The target was a MerR family transcriptional regulator from Alphaproteobacteria.

Target sequence: MTEVTTVHVLVGISRLAEMTGSTARALRHYEDAGLVRPHRTAAGVRQFTPAQCDLVAMIVRLRRCDLPLDVIRSLLTETCSDAERQTRLQAVLNERAQDLERKLKLVTATLKEAA

Starting binder, a nanobody numbered sequentially along its chain: QVKLEESGGGLVQAGRSLRLSCAASEHISIFNVMGWFRQAPGKERESVAVIFQFVKYTSYADSVKGRFTISRDNAKKTLYLQMNSLKPEDTAVYYCAAILILDNSATSWGQGTQVTVSS

Here is the predicted structure of the unmutated complex.
């Protein structure tokens, strides 16, 4: 069913940036990096489908978890089942959480020494 | 691929309510946007309501805003559409859909359920 995009509410880049708490520059960067491919009007104006809006929102959230863009790209573009992708996402986030916990302990200890 | 099955359609008088349900054959992935679409005779299929996974937002067609409410229960693998204050113009076959956020062309559709609203 390739006709889904013709019946969807499409969202422009400025509105999507507001919806995701990001910037148009960041969203253009994600397109340039191959993470999302919005539709274009005849005038060249970007339009995002609902699926693409949620994809961008996921990317923004993962960037805020300090995941490198290369890691995000690998997660999203590798061919695998949805279940495998969800498992890989959980693993990546678990590793990130453990790394942040180690860094928090170091910062806390250093802060106590500086006091 | 997830299989979707709609239920809850029927013939109803204008001003009344219906609740549509869409059961999924397996757990709905976080990589799916869910929605309700409808197609009236001789018209193109149109979006009615969309519920997002990461954007905490629901989208409604202007013609149903304030009257219809979409919701999802991932544990029960079910998508709902509460349809209040029904009008004859709401007469259509209603489809639920699971749209893969990574590739819009990978959309799973239900078989559709008929809603007929008499004046």
């Amino acid at each position: 069913m390739t006709e889904v995009t013709t019946v969807h509410v499409l969202v422009g880049i400025s509105r999507l940036a507001e919806m995701t708490g990001s910037t148009a520059r960041a969203l253009r960067h994600y397109e340039d990096a191959g993470l999302v491919r919005p539709h274009r009007t005849a005038a060249g104006v970007r339009q995002f489908t609902p699926a693409q809006c949620d994809l961008v929102a996921m990317i923004v959230r993962l960037r805020r978890c300090d995941l490198p863009l290369d890691v995000i790209r690998s997660l999203l573009t590798e061919t695998c089942s949805d279940a495998e992708r969800q498992t890989r996402l959980q693993a990546v986030l678990n590793e990130r959480a453990q790394d942040l916990e180690r860094k928090l302990k170091l910062v806390t200890a250093t802060l106590k020494e500086a006091a | 691929q997830v299989k979707l099955e709609e239920s809850g359609g029927g013939l109803v008088q204008a001003g009344r309510s219906l609740r549509l349900s869409c059961a999924a054959s397996e757990h709905i992935s976080i990589f799916n946007v869910m929605g309700w679409f409808r197609q009236a005779p001789g018209k193109e299929r149109e979006s009615v309501a969309v519920i997002f996974q990461f954007v905490k937002y629901t989208s409604y067609a202007d013609s149903v805003k304030g009257r219809f409410t979409i919701s999802r229960d991932n544990a029960k693998k079910t998508l709902y559409l509460q349809m209040n204050s029904l009008k004859p113009e709401d007469t259509a076959v209603y489809y639920c859909a699971a749209i893969l956020i990574l590739d819009n062309s990978a959309t799973s559709w239900g078989q559709g359920t008929q809603v007929t609203v008499s004046s």

All structures and outcomes described here were predicted by computation, and none was measured in an experiment.

## Candidate 1: F31Y

For F31Y, predicted binding to the target was far lower than for the starting design, which remained the parent sequence. In the binder's CDR1 loop, F31 had rested against target M58, R85 and Q86. The variant could not be placed reliably, so a poor fit for tyrosine's added hydroxyl was only an inference.

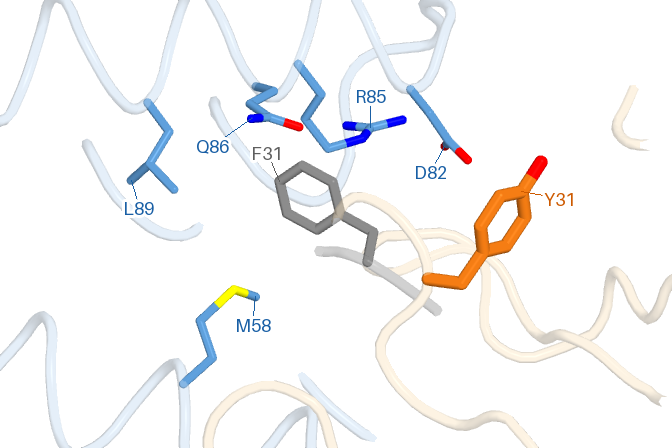
F31Y overlaid on the parent's pose near target M58, R85 and Q86, with the old side chain gray, the new one orange and target residues blue. Here and below, any dashes link polar atoms that lie close in one sampled model; the discussion ignores those that don't recur across predictions.

## Candidate 2: S59G

With S59G, the modelled association with the target seemed to hold. In CDR2, serine had only grazed target V9, and glycine similarly grazed T5 and V7. Although the pose shifted, the side chain appeared to contribute little. The replacement was not kept.

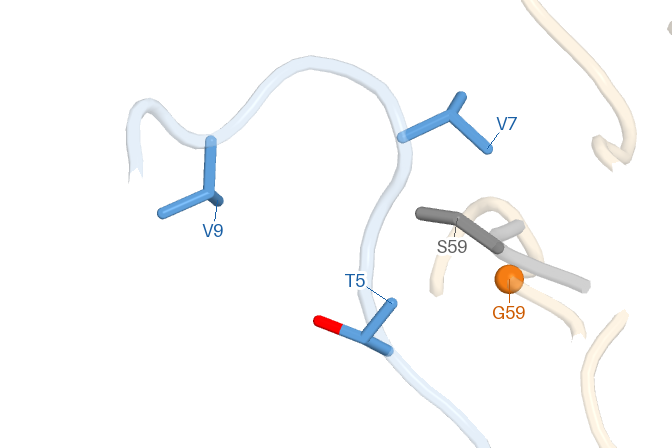
S59G beside target T5, V7 and V9.

## Candidate 3: F31L/F52Y/F54Y

Following F31L/F52Y/F54Y, the nanobody was expected to bind less tightly. Besides altering F31, this added hydroxyls to two CDR2 rings: F52, which had lain against target P50 and D54, and F54, against D54, A57 and M58. No dependable pose emerged, and no single replacement could be blamed. All three were discarded.

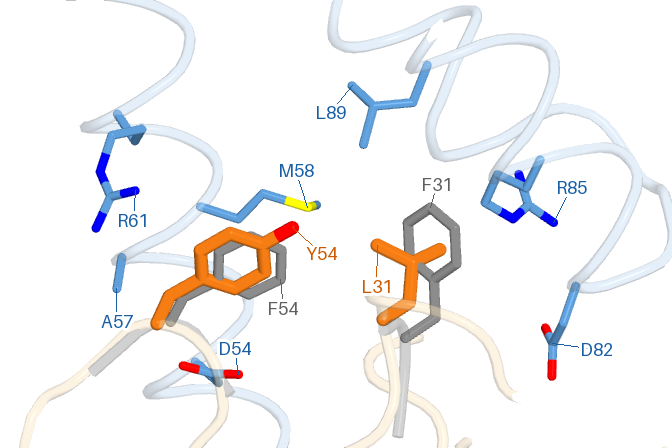
F54Y and F31L near target D54, A57, M58 and R85.

## Candidate 4: F31D

For F31D, the computed verdict on binding was strongly unfavorable, and F31 stayed. Again the pose was uncertain, but a short, charged aspartate probably could not reproduce the ring's packing against target M58, R85 and Q86. Together with F31Y, this suggested a preference for a large, wholly nonpolar side chain.

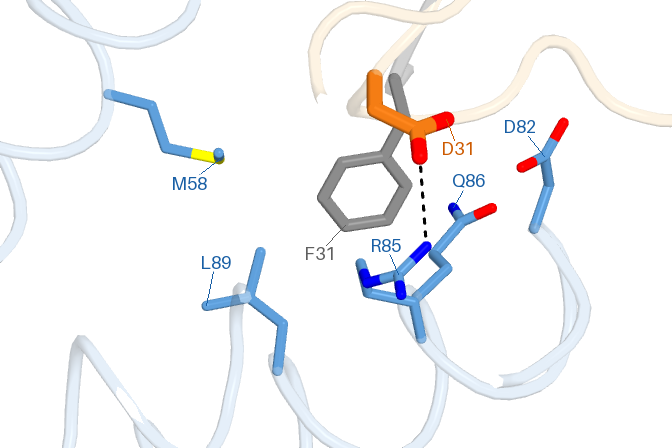
F31D near target M58, D82, R85 and Q86.

## Candidate 5: Y57E

The Y57E variant's affinity was estimated to be far higher than that of the parent sequence. In CDR2, tyrosine had leaned on target M19, whereas glutamate formed a salt bridge with target R15. Pairing opposite charges apparently outweighed the loss of that packing and of a contact between binder W109 and target M1. This variant became the parent sequence.

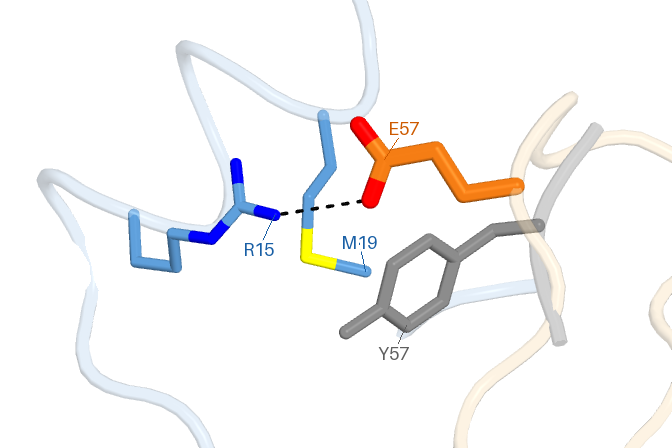
Y57E beside target R15 and M19.

## Candidate 6: Q53K

The predicted affinity of Q53K, set against the parent sequence, came out behind, and Q53 was retained. Both residues hydrogen-bonded to target D54 through the CDR2 backbone, so the contacts did not explain the decline. Despite the nearby acid, lysine gained no salt bridge.

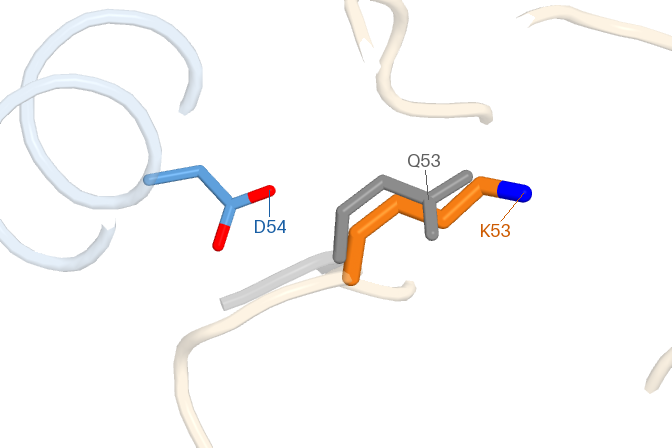
Q53K beside target D54.

## Candidate 7: F52M

For F52M, computed binding was steady. Methionine covered target P50 and D54 as the ring had, while binder V33, V50 and S59 picked up contacts nearby. A flexible hydrophobic side chain thus seemed an adequate substitute, but without an advantage it was not adopted.

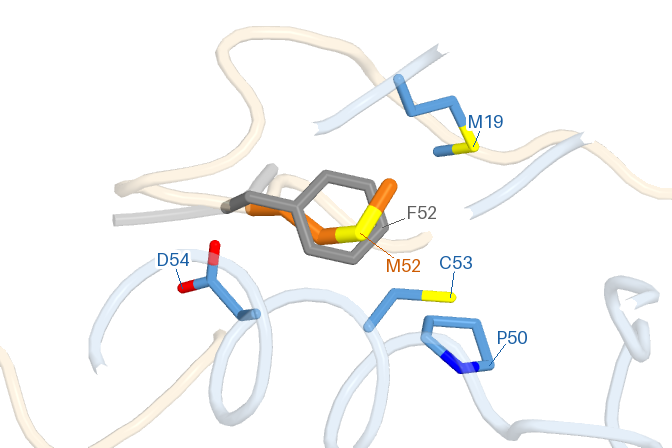
F52M near target P50 and D54.

## Candidate 8: F54W

With F54W, the modelled association seemed to improve. Tryptophan preserved the backbone hydrogen bond to target D54 and the packing against D54, A57 and M58, and also reached R61 and L89. Binder F31 gained contact with target D82. The larger ring probably covered this helical surface more fully, and F54W joined Y57E in the parent sequence.

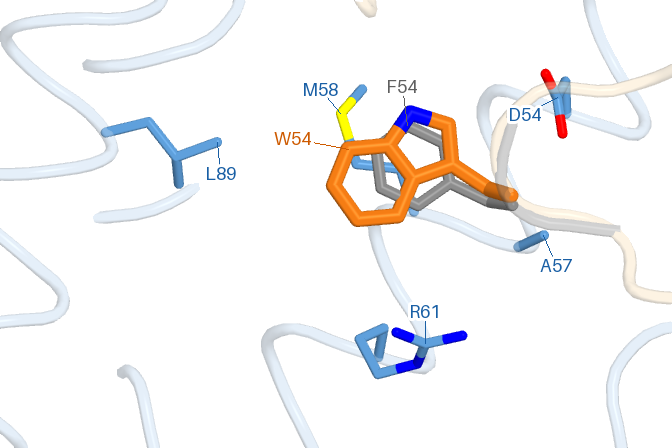
F54W among target D54, A57, M58, R61 and L89.

## Candidate 9: Q53R/N104D/S105R

Following Q53R/N104D/S105R, the nanobody was expected to bind about as tightly as the parent sequence, which stayed unchanged. R53 kept the backbone bond to target D54. In CDR3, D104 turned glancing contacts into a hydrogen bond with target T49 and packing against A51, while position 105 made no lasting contact before or after. The replacements could have been individually neutral or could have offset one another.

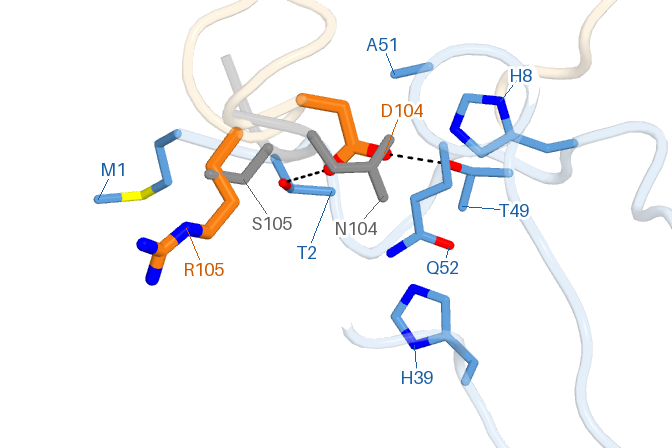
N104D and S105R, with target T49, A51 and Q52.

## Candidate 10: S29D

For S29D, the predicted verdict on binding was unfavorable. In CDR1, serine had hydrogen-bonded to target D82. Aspartate still touched that residue but lost the bond and brought two negative charges together, a likely source of repulsion. S29 was retained.

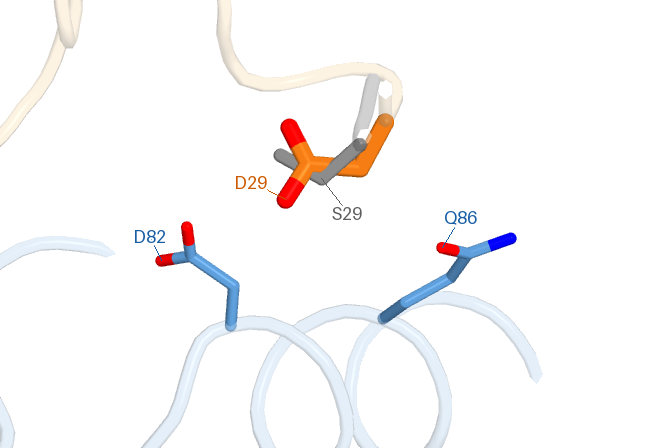
S29D near target D82 and Q86.

## Candidate 11: V55A

The V55A variant's affinity was estimated to be close to that of the parent sequence. Shortening this CDR2 side chain removed its contact with target M19 but spared the backbone bond to D54. Either that contact mattered little or new framework contacts with target T5, T6 and V7 compensated. V55 stayed.

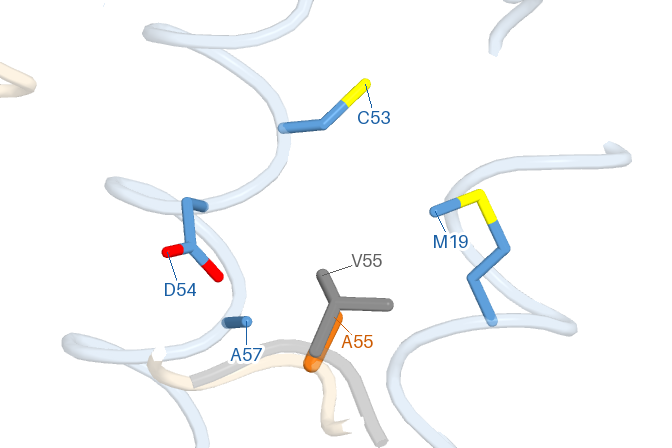
V55A near target M19 and D54.

## Candidate 12: V33Y

Set against the parent sequence, the computed affinity of V33Y came out even. In CDR1, tyrosine kept valine's contact with target P50 and exchanged D54 for A51, while binder R45 gained a backbone hydrogen bond with target V7. The extra bulk seemed tolerated but was not carried forward.

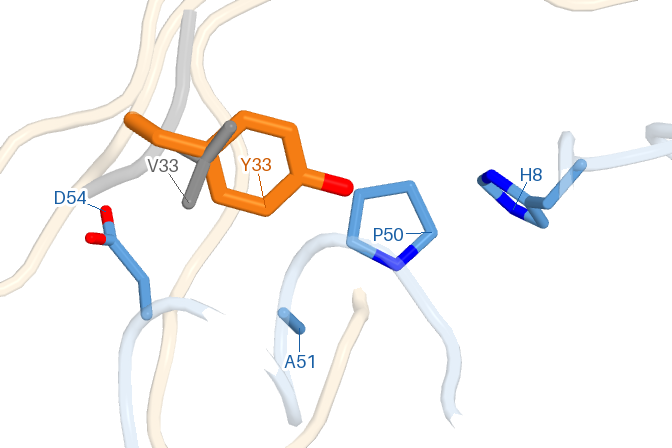
V33Y near target P50, A51 and D54.

## Candidate 13: L100N/N104D/S105R

For L100N/N104D/S105R, predicted binding was higher, and all three CDR3 replacements entered the parent sequence. Leucine had only brushed target A51 and D82, whereas N100 hydrogen-bonded to D82, a natural partner for an amide donor. D104 bonded to target T49 and lay against T49 and A51, while R105 found no stable partner.

Candidate 9 had shared two of these replacements, which made L100N a plausible source of the gain. However, it had also carried Q53R, which might have masked a benefit from the shared pair.

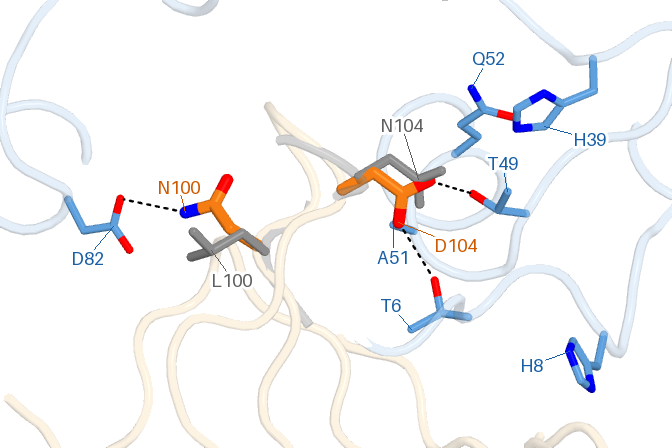
N104D and L100N near target T49, A51 and D82.

## Candidate 14: F52K/I101Y/L102E

With F52K/I101Y/L102E, the modelled association seemed to deteriorate sharply, and the set was dropped. K52 lost the contact that F52 now made with target M19. In CDR3, Y101 kept isoleucine's contacts with target A51, D54, L55 and M58 and added a hydrogen bond to D54, but E102 gave up leucine's packing against L76 and R85. Putting charges at hydrophobic positions was a plausible cause, although no replacement was tested alone.

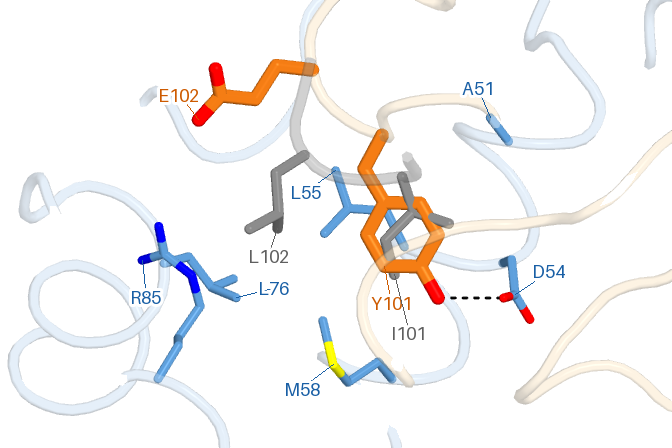
I101Y and L102E, with target D54, M58, L76 and R85.

## Candidate 15: N32K

Following N32K, the nanobody was expected to bind about as tightly as before. In CDR1, asparagine had scarcely met target D54 and D82, whereas lysine formed a salt bridge with D82. Packing was lost at target A51 and T49, perhaps cancelling the benefit. The parent sequence kept N32.

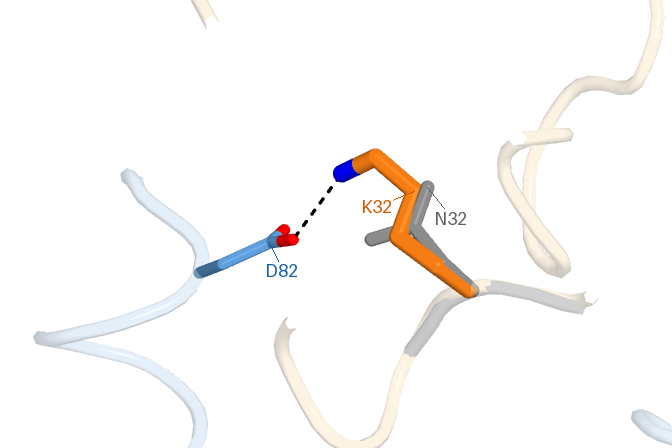
N32K beside target D82.

## Candidate 16: I30T/V33P/D104E

For I30T/V33P/D104E, the computed verdict on binding was strongly unfavorable, and none was kept. T30 added hydrogen bonds to target Q86, which isoleucine had simply touched, and E104 added one to Q52. However, P33 largely lost valine's packing against target A51 and D54, and target D82 lost its hydrogen bond with binder S29 and contact with binder F31. Proline may have distorted CDR1, but its effect was not isolated.

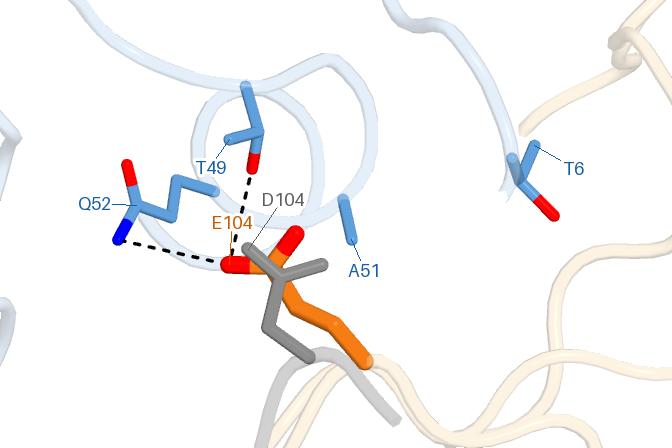
D104E near target T49, A51 and Q52.

## Candidate 17: I30V

The I30V variant's affinity was estimated to be near that of the parent sequence. The smaller valine still rested against target Q86, suggesting that isoleucine's extra carbon was dispensable. Some contacts elsewhere lapsed, including the bond from binder D104 to target T49. The replacement was not adopted.

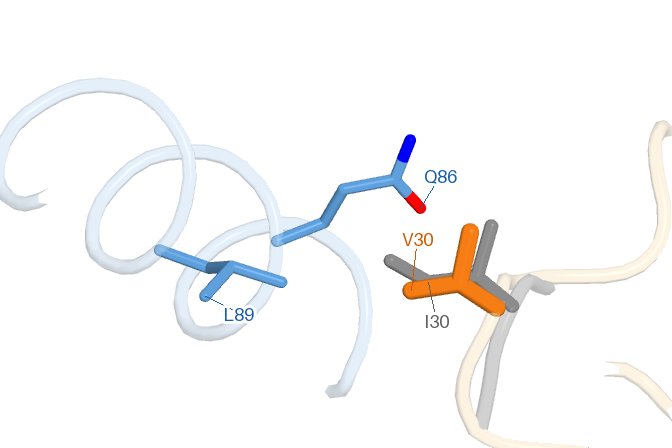
I30V near target Q86 and L89.

## The resulting design

The best design was candidate 13, which carried F54W/Y57E/L100N/N104D/S105R and was predicted to bind far better than the starting nanobody.

Final sequence: QVKLEESGGGLVQAGRSLRLSCAASEHISIFNVMGWFRQAPGKERESVAVIFQWVKETSYADSVKGRFTISRDNAKKTLYLQMNSLKPEDTAVYYCAAINILDDRATSWGQGTQVTVSS

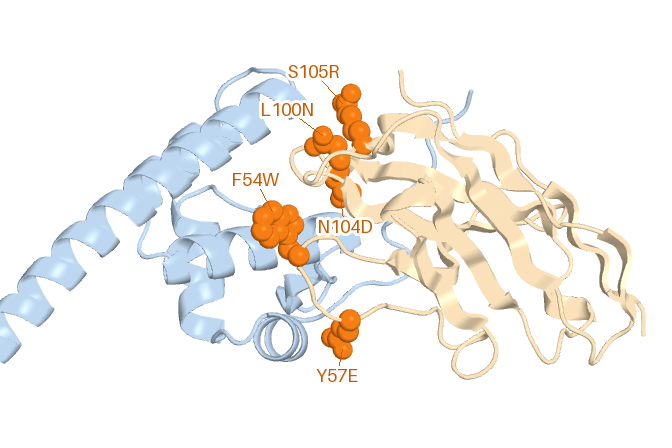
The final complex, with the target pale blue, the binder pale orange and side chains that differ from the start as orange spheres.

## What the predictions favored

The predictions favored hydrophobic packing on the target's helices, supported by well-matched polar groups. The clearest gains came from an acid at binder position 57, facing target R15, and a large aromatic at 54, over target D54, A57 and M58. Binder F31 and I101 also met target M58, L102 covered target L76 and R85, and the backbone of binder residues 53 to 55 held target D54. Phenylalanine or methionine served at binder position 52. Neutral hydrogen-bond donors at 29 and 100 appeared to suit target D82, and aspartate at 104 suited target T49, although the evidence for 100 and 104 came only from combined replacements.

The predictions disfavored tyrosine or aspartate at binder position 31, aspartate at 29 and lysine at 53. Less certainly, they argued against charges at 52 and 102 and proline at 33. Extra hydrogen bonds or salt bridges did not by themselves ensure better predicted binding, particularly when existing packing was lost.